# Reading a Minibinder's Interface with GrlR

A glycine lies exposed in a strand of GrlR, a negative regulator of bacterial type III secretion. With no side chain, it leaves an open stretch of backbone near an isoleucine and a leucine, at the site where a 94-residue minibinder is modelled.

The target: MTIRNGLYHIRIEMLDAVQGGNQGVMVLRDGTMRGGDSFFFAYGSYTSADGKWKGELTNEEHSPSFDERPVWGRKVVTIGFSGTYTDDTAYGEGIALAGKQSIRFKGNLRLLVPD

The starting binder: GSFTIVEAIKVRPEKVTEEVLERALREGKEYLGESDKKYVVILIKDDPDPEENPDGTKAYFHVTKTLEDAKEVAKEFLEAPFKGVNGVIILEKN

Backbone model:
Amino acid sequence: MTIRNGLYHIRIEMLDAVQGGNQGVMVLRDGTMRGGDSFFFAYGSYTSADGKWKGELTNEEHSPSFDERPVWGRKVVTIGFSGTYTDDTAYGEGIALAGKQSIRFKGNLRLLVPD
Amino acid sequence: GSFTIVEAIKVRPEKVTEEVLERALREGKEYLGESDKKYVVILIKDDPDPEENPDGTKAYFHVTKTLEDAKEVAKEFLEAPFKGVNGVIILEKN
């Protein structure tokens, strides 16, 4: 059993006393990820089996944020994650690489529209 | 101040040449020296944007207060499914 294809809501929480978070949408389809929010777009890949998934994602700024501070502090971020999933949710945790900094995070996905 | 390499983990010698290593250590010492923390964990990996990094590699840094936290971060760097991981190094500021 692999993670279901579809459109997901995603919410990110940053760790290590880094304040902030972000919400957006993400399409998961056959090992590819595509998504974004008001300021960033994301693309990447994943593998999944037996309730576990892992992947790598690139997150790039497409529009300047209104508060003058990008969510990750940089325009391009490389993200590595792993976690678990159910029929209609997924959980991931991992590391975002932004500039010279690494930031630990947790992410939660909820299926909105199945393929 | 002075710095000690506490640990070097899965450093690929064909990717982490002397020049790459010297640059990563220099940048890591600078990053750690600008913080109030005692340890920096250095991740050396292939860079997905070769136009910004013509050598094809880049270092990333995470500072911690204790060696135990540094070792946990190093473990997380190695367990995260990043492509092109070439090594992890922990430096201590003395």

Every structure and binding effect here is computed, not measured. Each variant is built on the running best, initially the starting binder.

## 1. L43I+K45I+K83R

Q: On the binder's second strand, L43 and K45 touch target L97, while the binder's loop residue K83 meets target E56. Could L43I+K45I+K83R weaken the interaction?

A: Yes, it is predicted to weaken it greatly. No reliable binding arrangement emerges, so contacts cannot tell us which replacement is responsible.

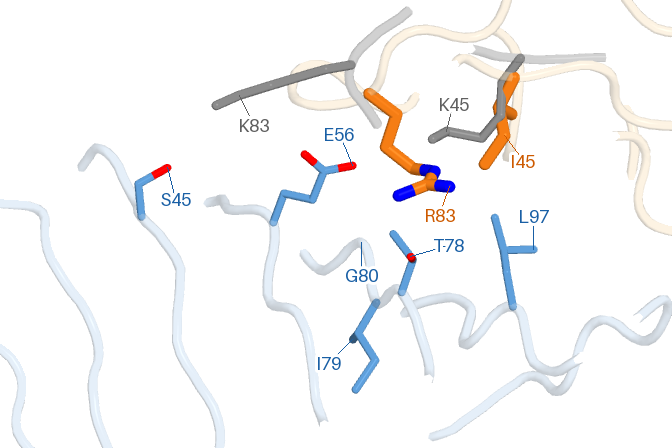
K83R and K45I overlaid on the earlier pose near target E56 and L97, with old side chains gray, new ones orange and target residues blue. Dashes in these pictures mark polar contacts in a single prediction; the text goes by what most predictions agree on, which may be fewer bonds.

## 2. F82A

Q: Binder F82 reaches from a loop onto that glycine, target G80, and neighbouring E56, T78, I79, I95 and L97. Does F82A render the binder less effective?

A: Yes, far less effective in the prediction, with no dependable placement on the target. The ring probably fills the space above the glycine and buries nonpolar surface that alanine's methyl group cannot reach.

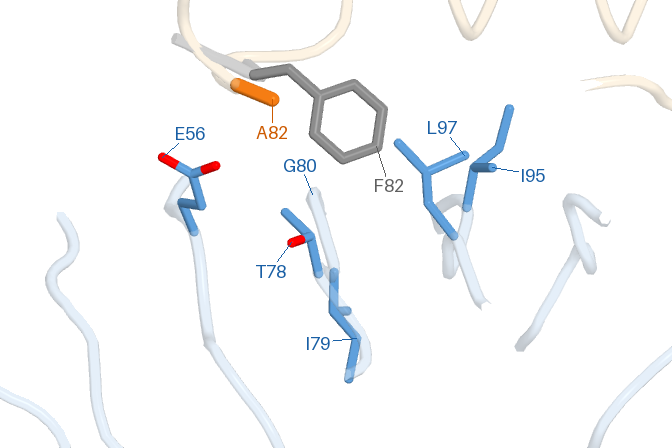
F82A beside target T78, G80, I95 and L97.

## 3. F61D+H62Q

Q: On the binder's third strand, F61 pairs backbones with target K100 and S102 and rests against K100, while H62 hydrogen-bonds to target S102. Where does F61D+H62Q land relative to the running best?

A: Below it in predicted binding. Binder D61 keeps the pairing but loses the packing, and Q62 bonds to target S102's side chain but no longer its backbone. Either loss could matter.

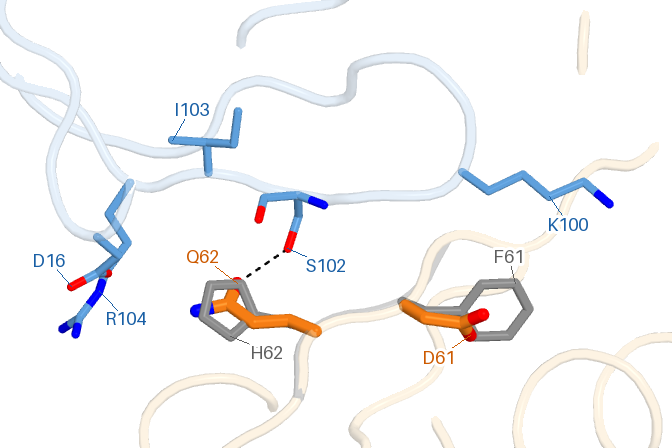
F61D and H62Q near target K100 and S102.

## 4. K10F+Y60W+E76D

Q: Binder K10, on the first strand, has no steady target contact. Third-strand Y60 touches target L97 and G99, and second-helix E76 forms a salt bridge with target R104. Is the effect of K10F+Y60W+E76D on affinity positive, negative, or null?

A: Positive, as computed, making this the running best. Binder F10 stays off the interface, and D76 touches target I95. The larger W60 lies against target L97 and K100 and hydrogen-bonds to G99's backbone. No single replacement can be credited.

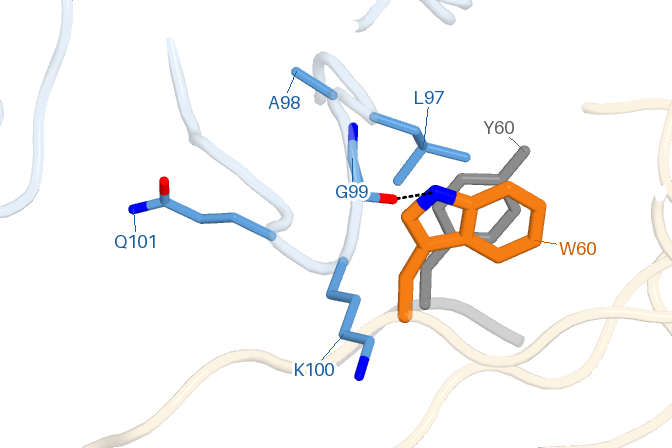
Y60W beside target L97, G99 and K100.

## 5. F77H

Q: Binder F77, on the second helix, leans on target I95 and S102. How would you characterise the effect of F77H on binding?

A: Favourable: predicted binding improves, and H77 is carried forward. Histidine keeps both contacts and adds a hydrogen bond to target S102, plausibly suiting this border between nonpolar and polar surface. Neighbouring shifts may contribute: binder E72 gains a salt bridge with target R104, while binder H62 releases the S102 side chain.

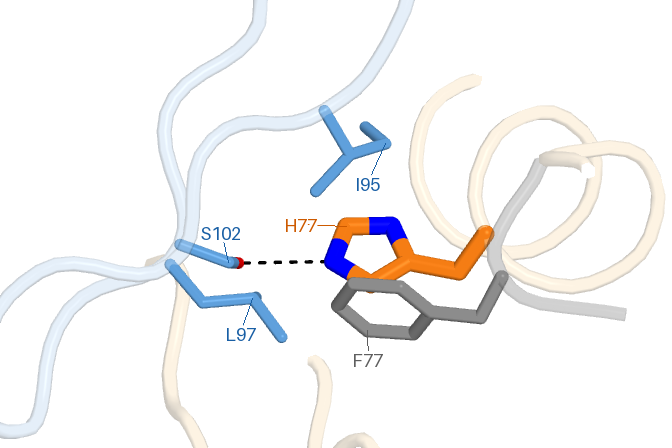
F77H near target I95, L97 and S102.

## 6. W60Y+H62K+H77L

Q: Binder W60 lies along the target's turn from L97 to Q101, H62 bonds to target D16 and S102, and H77 meets target I95 and S102. Is W60Y+H62K+H77L worse at binding than the running best?

A: Yes, it is predicted to be far worse. Binder K62 makes a salt bridge with target D16, but these positions lose their hydrogen bonds to target G99 and S102. The new charge pair apparently cannot compensate.

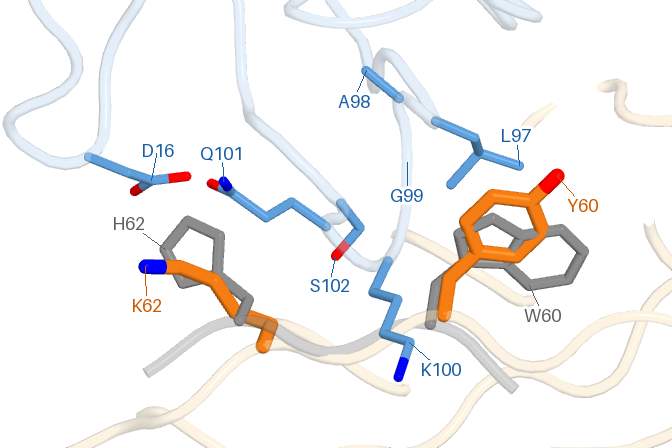
W60Y and H62K near target D16, L97 and S102.

## 7. E72W+F82I

Q: Binder E72, on the second helix, pairs with target R104, and F82 covers the patch around target G80. Could E72W+F82I weaken the interaction?

A: Yes, the expected weakening is large. Binder W72 only grazes target R104, and I82 stays on the patch but misses target T78. Losing the salt bridge, the flat ring, or both may explain it.

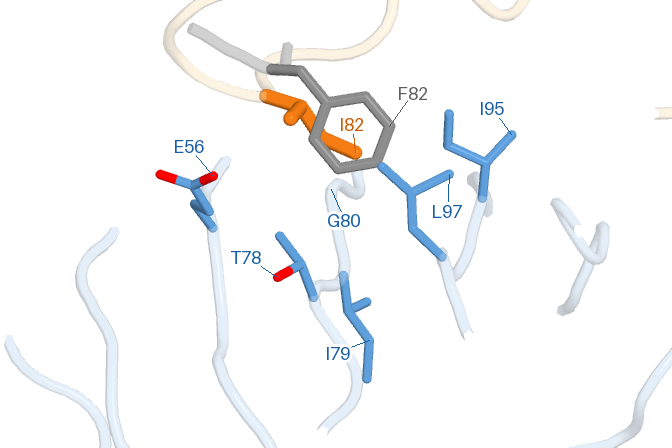
F82I beside target T78, G80 and I95.

## 8. D76M+A80L

Q: Binder D76 forms a salt bridge with target R104, and A80, in the following loop, touches target I95. Does D76M+A80L render the binder less effective?

A: No, it is modelled as more effective and becomes the running best. Binder M76 lies across target G94, I95 and R104, while L80 spreads over target G80, F81, S82, G94 and I95. Longer nonpolar side chains probably bury surface that the glycines leave open.

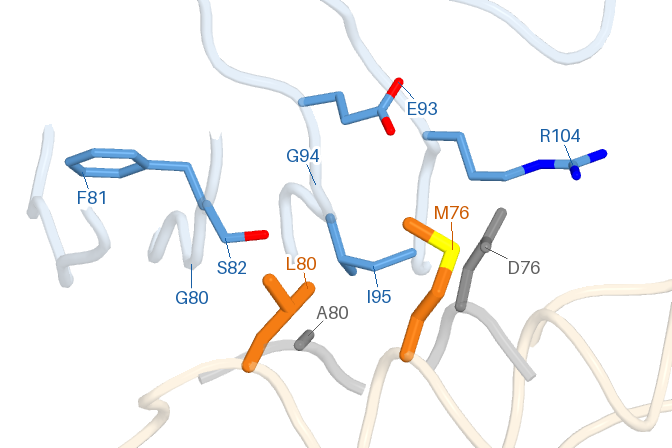
D76M and A80L near target G80, G94, I95 and R104.

## 9. W60Y

Q: Binder W60 touches target L97, K100 and Q101 and bonds to G99's backbone. Where does W60Y land relative to the running best?

A: On par in predicted binding, so W60 stays. Tyrosine rests on target L97, G99 and Q101 without the hydrogen bond. That bond seems to add little, which cautions against crediting tryptophan for variant 4.

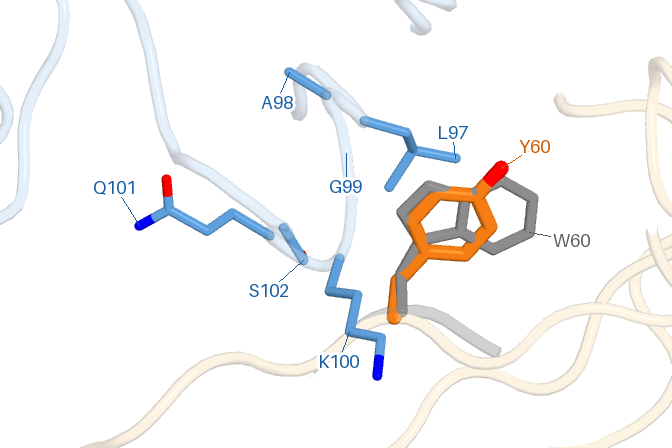
W60Y beside target L97, G99 and Q101.

## 10. W60Y+L80F

Q: Binder W60 lines the target's turn, and L80 spans the strands carrying target G80 and G94. Is the effect of W60Y+L80F on affinity positive, negative, or null?

A: Strongly negative, by prediction. Binder F80 keeps leucine's partners and adds target E93. Since W60Y alone is neutral, phenylalanine is the likely cause. The contacts do not show why, though a rigid ring may fit poorly here.

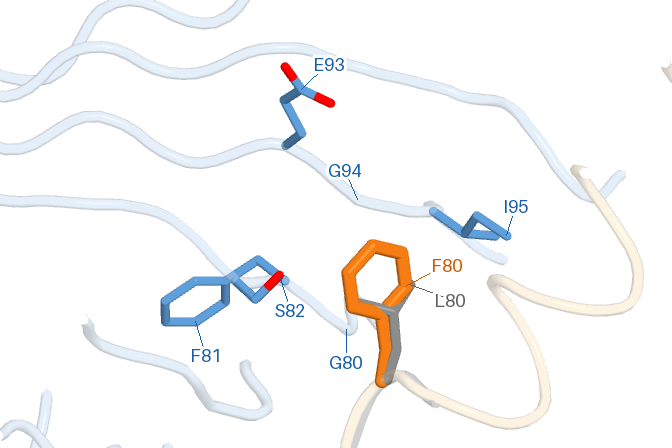
L80F near target G80, E93 and G94.

## 11. H77I+L80S+F82W

Q: Binder H77 bonds to target S102, while L80 and F82 both cover target G80 and I95. How would you characterise the effect of H77I+L80S+F82W?

A: Unfavourable: computed binding suffers. Binder I77 hardly reaches target I95, and S80 holds no steady contact. Binder W82 keeps its patch and bonds to target I79's backbone, but the packing lost nearby probably outweighs that.

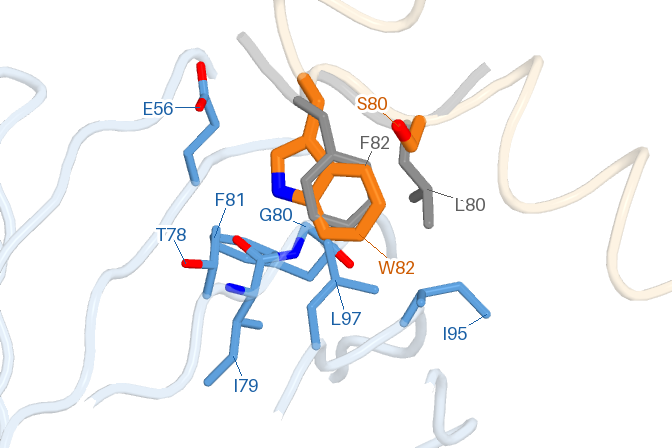
F82W and L80S near target I79, G80 and I95.

## 12. W60Y+H62N

Q: Binder W60 rests on the target's turn, while H62 touches target D16 and bonds to S102's backbone. Is W60Y+H62N worse at binding than the running best?

A: No, the predictions are comparable, and the running best stands. Binder N62 keeps the backbone bond and also bonds to target D16. A compact neutral amide seems able to do histidine's job.

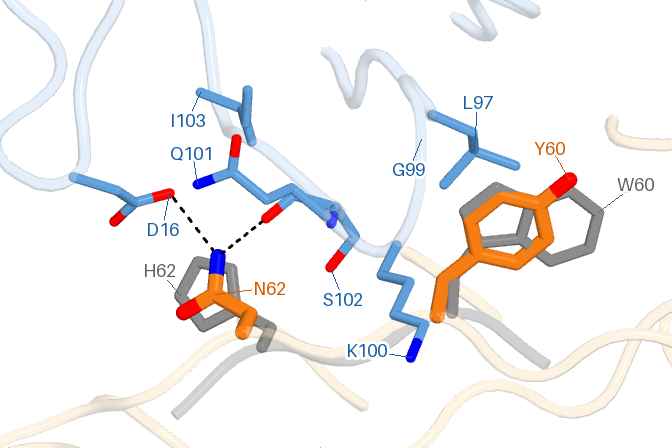
W60Y and H62N near target D16, L97 and S102.

## 13. F61I+L80Y

Q: Binder F61 lies against target K100, and L80 sits over target G80 and G94. Could F61I+L80Y weaken the interaction?

A: Yes, severely, according to the prediction. Binder I61 retains the strand pairing but loses its packing against target K100. Binder Y80 gains a bond to target E93's backbone, yet the outcome echoes variant 10. An aromatic ring may again be unsuitable, although F61I could share the blame.

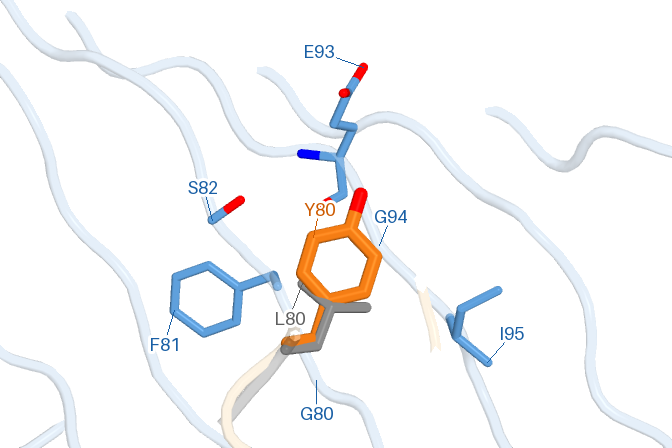
L80Y beside target S82, E93 and G94.

## 14. M76L+H77M+K83Q

Q: Binder M76 covers target G94, I95 and R104, H77 meets target I95 and S102, and K83 bonds through its backbone to target E56. Does M76L+H77M+K83Q render the binder less effective?

A: No, it is expected to be about equally effective, and is not adopted. Binder L76 touches only target R104, and M77 brushes target I95 and S102, so histidine's hydrogen bond appears dispensable here, perhaps because binder H62 picks one up. Binder Q83 keeps the backbone bond, which needs no particular side chain.

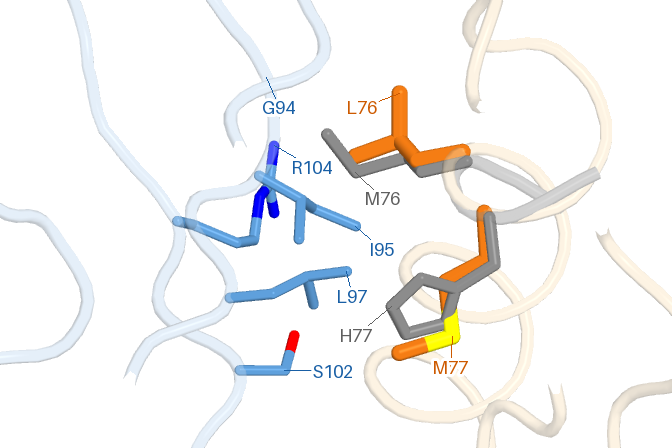
M76L and H77M near target I95, S102 and R104.

## 15. W60Y+H62R+H77R

Q: Binder W60 contacts the target's turn, and H62 and H77 both bond to target S102. Where does W60Y+H62R+H77R land relative to the running best?

A: Far below it in computed binding, with no trustworthy complex to inspect. W60Y alone is tolerated, so suspicion falls on the arginines. Their length and positive charge may be hard to accommodate near target R104.

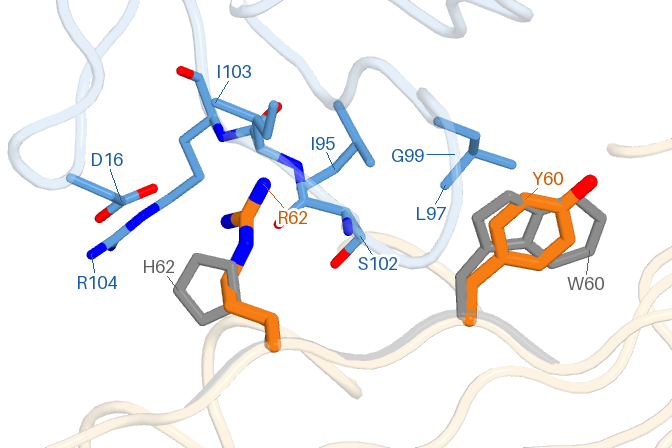
W60Y and H62R overlaid on the earlier pose near target D16, S102 and R104.

## 16. P48E+L80A

Q: Binder P48 sits in a loop without steady target contact, whereas L80 covers target G80, F81, S82, G94 and I95. Is the effect of P48E+L80A on affinity positive, negative, or null?

A: Negative, as modelled. Binder E48 remains off the interface, and A80 scarcely meets target G80. Lost leucine packing is the simplest explanation, though removing proline could also affect the fold.

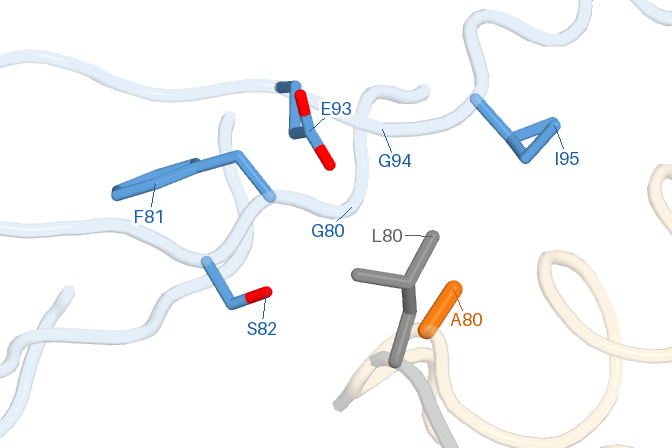
L80A near target G80, G94 and I95.

## 17. W60I

Q: Binder W60 sets its ring against target L97, K100 and Q101. How would you characterise the effect of W60I?

A: Neutral: predicted binding is essentially unaltered, and W60 remains. Isoleucine touches the same residues plus target S102, although binder positions 58 and 60 lose their bonds to target G99. Nonpolar bulk seems sufficient here, aromatic or not.

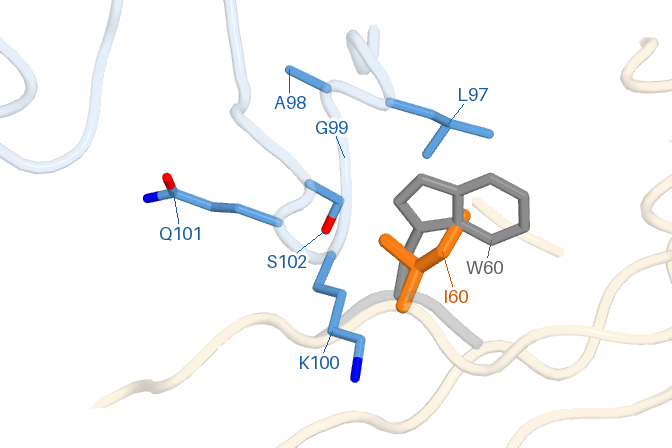
W60I beside target L97, K100 and Q101.

## 18. L43P+F82V

Q: Binder L43 touches target L97, as does F82 while covering target G80 and I95. Is L43P+F82V worse at binding than the running best?

A: Yes, much worse in the prediction. Binder P43 loses target L97, and V82 no longer reaches target I95. Proline may disrupt the strand, lacking a backbone hydrogen to donate, while valine probably underfills the ring's space.

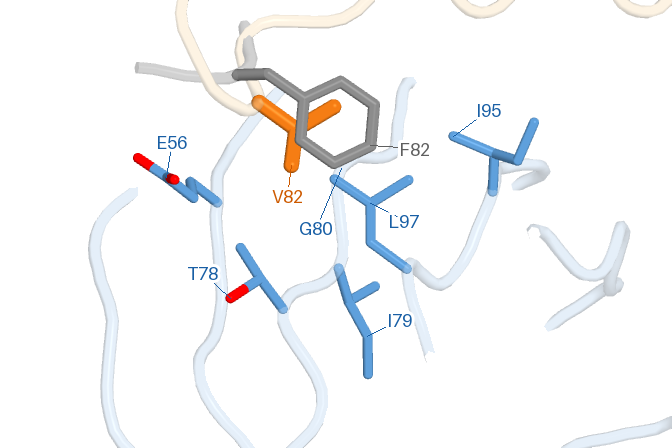
F82V near target G80, I95 and L97.

## 19. H77E+F82Y

Q: Binder H77 meets target I95 and S102, and F82 lies on target T78, I79, G80, I95 and L97. Could H77E+F82Y weaken the interaction?

A: Yes, it is predicted to weaken it. Both replacements keep those contacts, and binder Y82 adds a bond to target I95's backbone. However, binder M76 loses target R104, and binder L80 loses target S82. Stripping water from a carboxylate or hydroxyl may also cost more than hydrogen bonding repays.

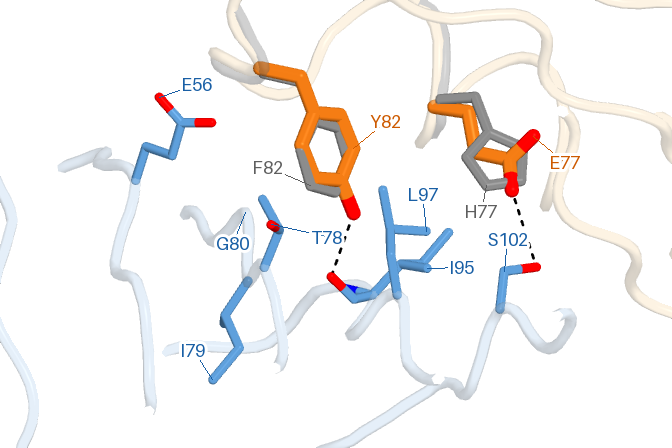
F82Y and H77E near target G80, I95 and S102.

## What GrlR wants from a binder

The overall best is variant 8, which carries K10F+Y60W+E76M+F77H+A80L relative to the start. Its interface is confidently modelled, and its predicted binding is far better than the starting binder's.

Its sequence: GSFTIVEAIFVRPEKVTEEVLERALREGKEYLGESDKKYVVILIKDDPDPEENPDGTKAWFHVTKTLEDAKEVAKMHLELPFKGVNGVIILEKN

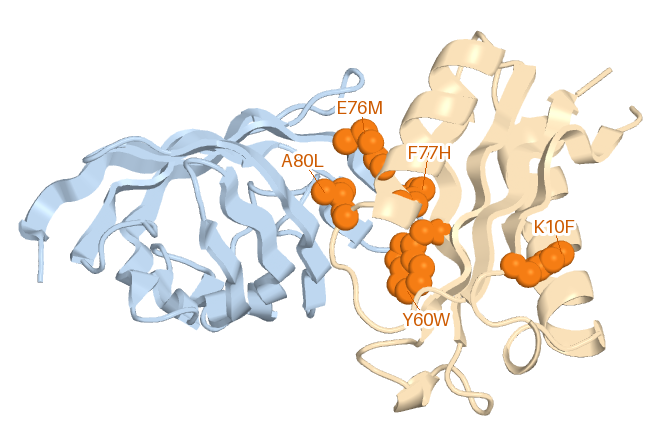
The final complex, with the target pale blue, the binder pale orange and side chains that differ from the start as orange spheres.

The predictions favour a binder loop that covers target G80, G94, I95 and L97 with well-fitted nonpolar side chains: phenylalanine at binder position 82 and leucine at 80. Every variant that replaces either fares worse, though only F82A is tested alone. On the adjoining helix, they favour methionine at 76 and histidine at 77, with leucine and methionine tolerated there together.

They also favour a binder strand paired with the backbone of target K100 and S102, carrying phenylalanine at 61 and a compact hydrogen-bonding residue, histidine or asparagine, at 62. Binder position 60 accepts tryptophan, tyrosine or isoleucine against target L97.

Judging mostly from combined replacements, the binder should avoid smaller or more polar residues at 82, small or aromatic ones at 80, long positive side chains at 62, charges at 77 and proline in its second strand. In these predictions, an extra hydrogen bond is no guarantee of a better fit.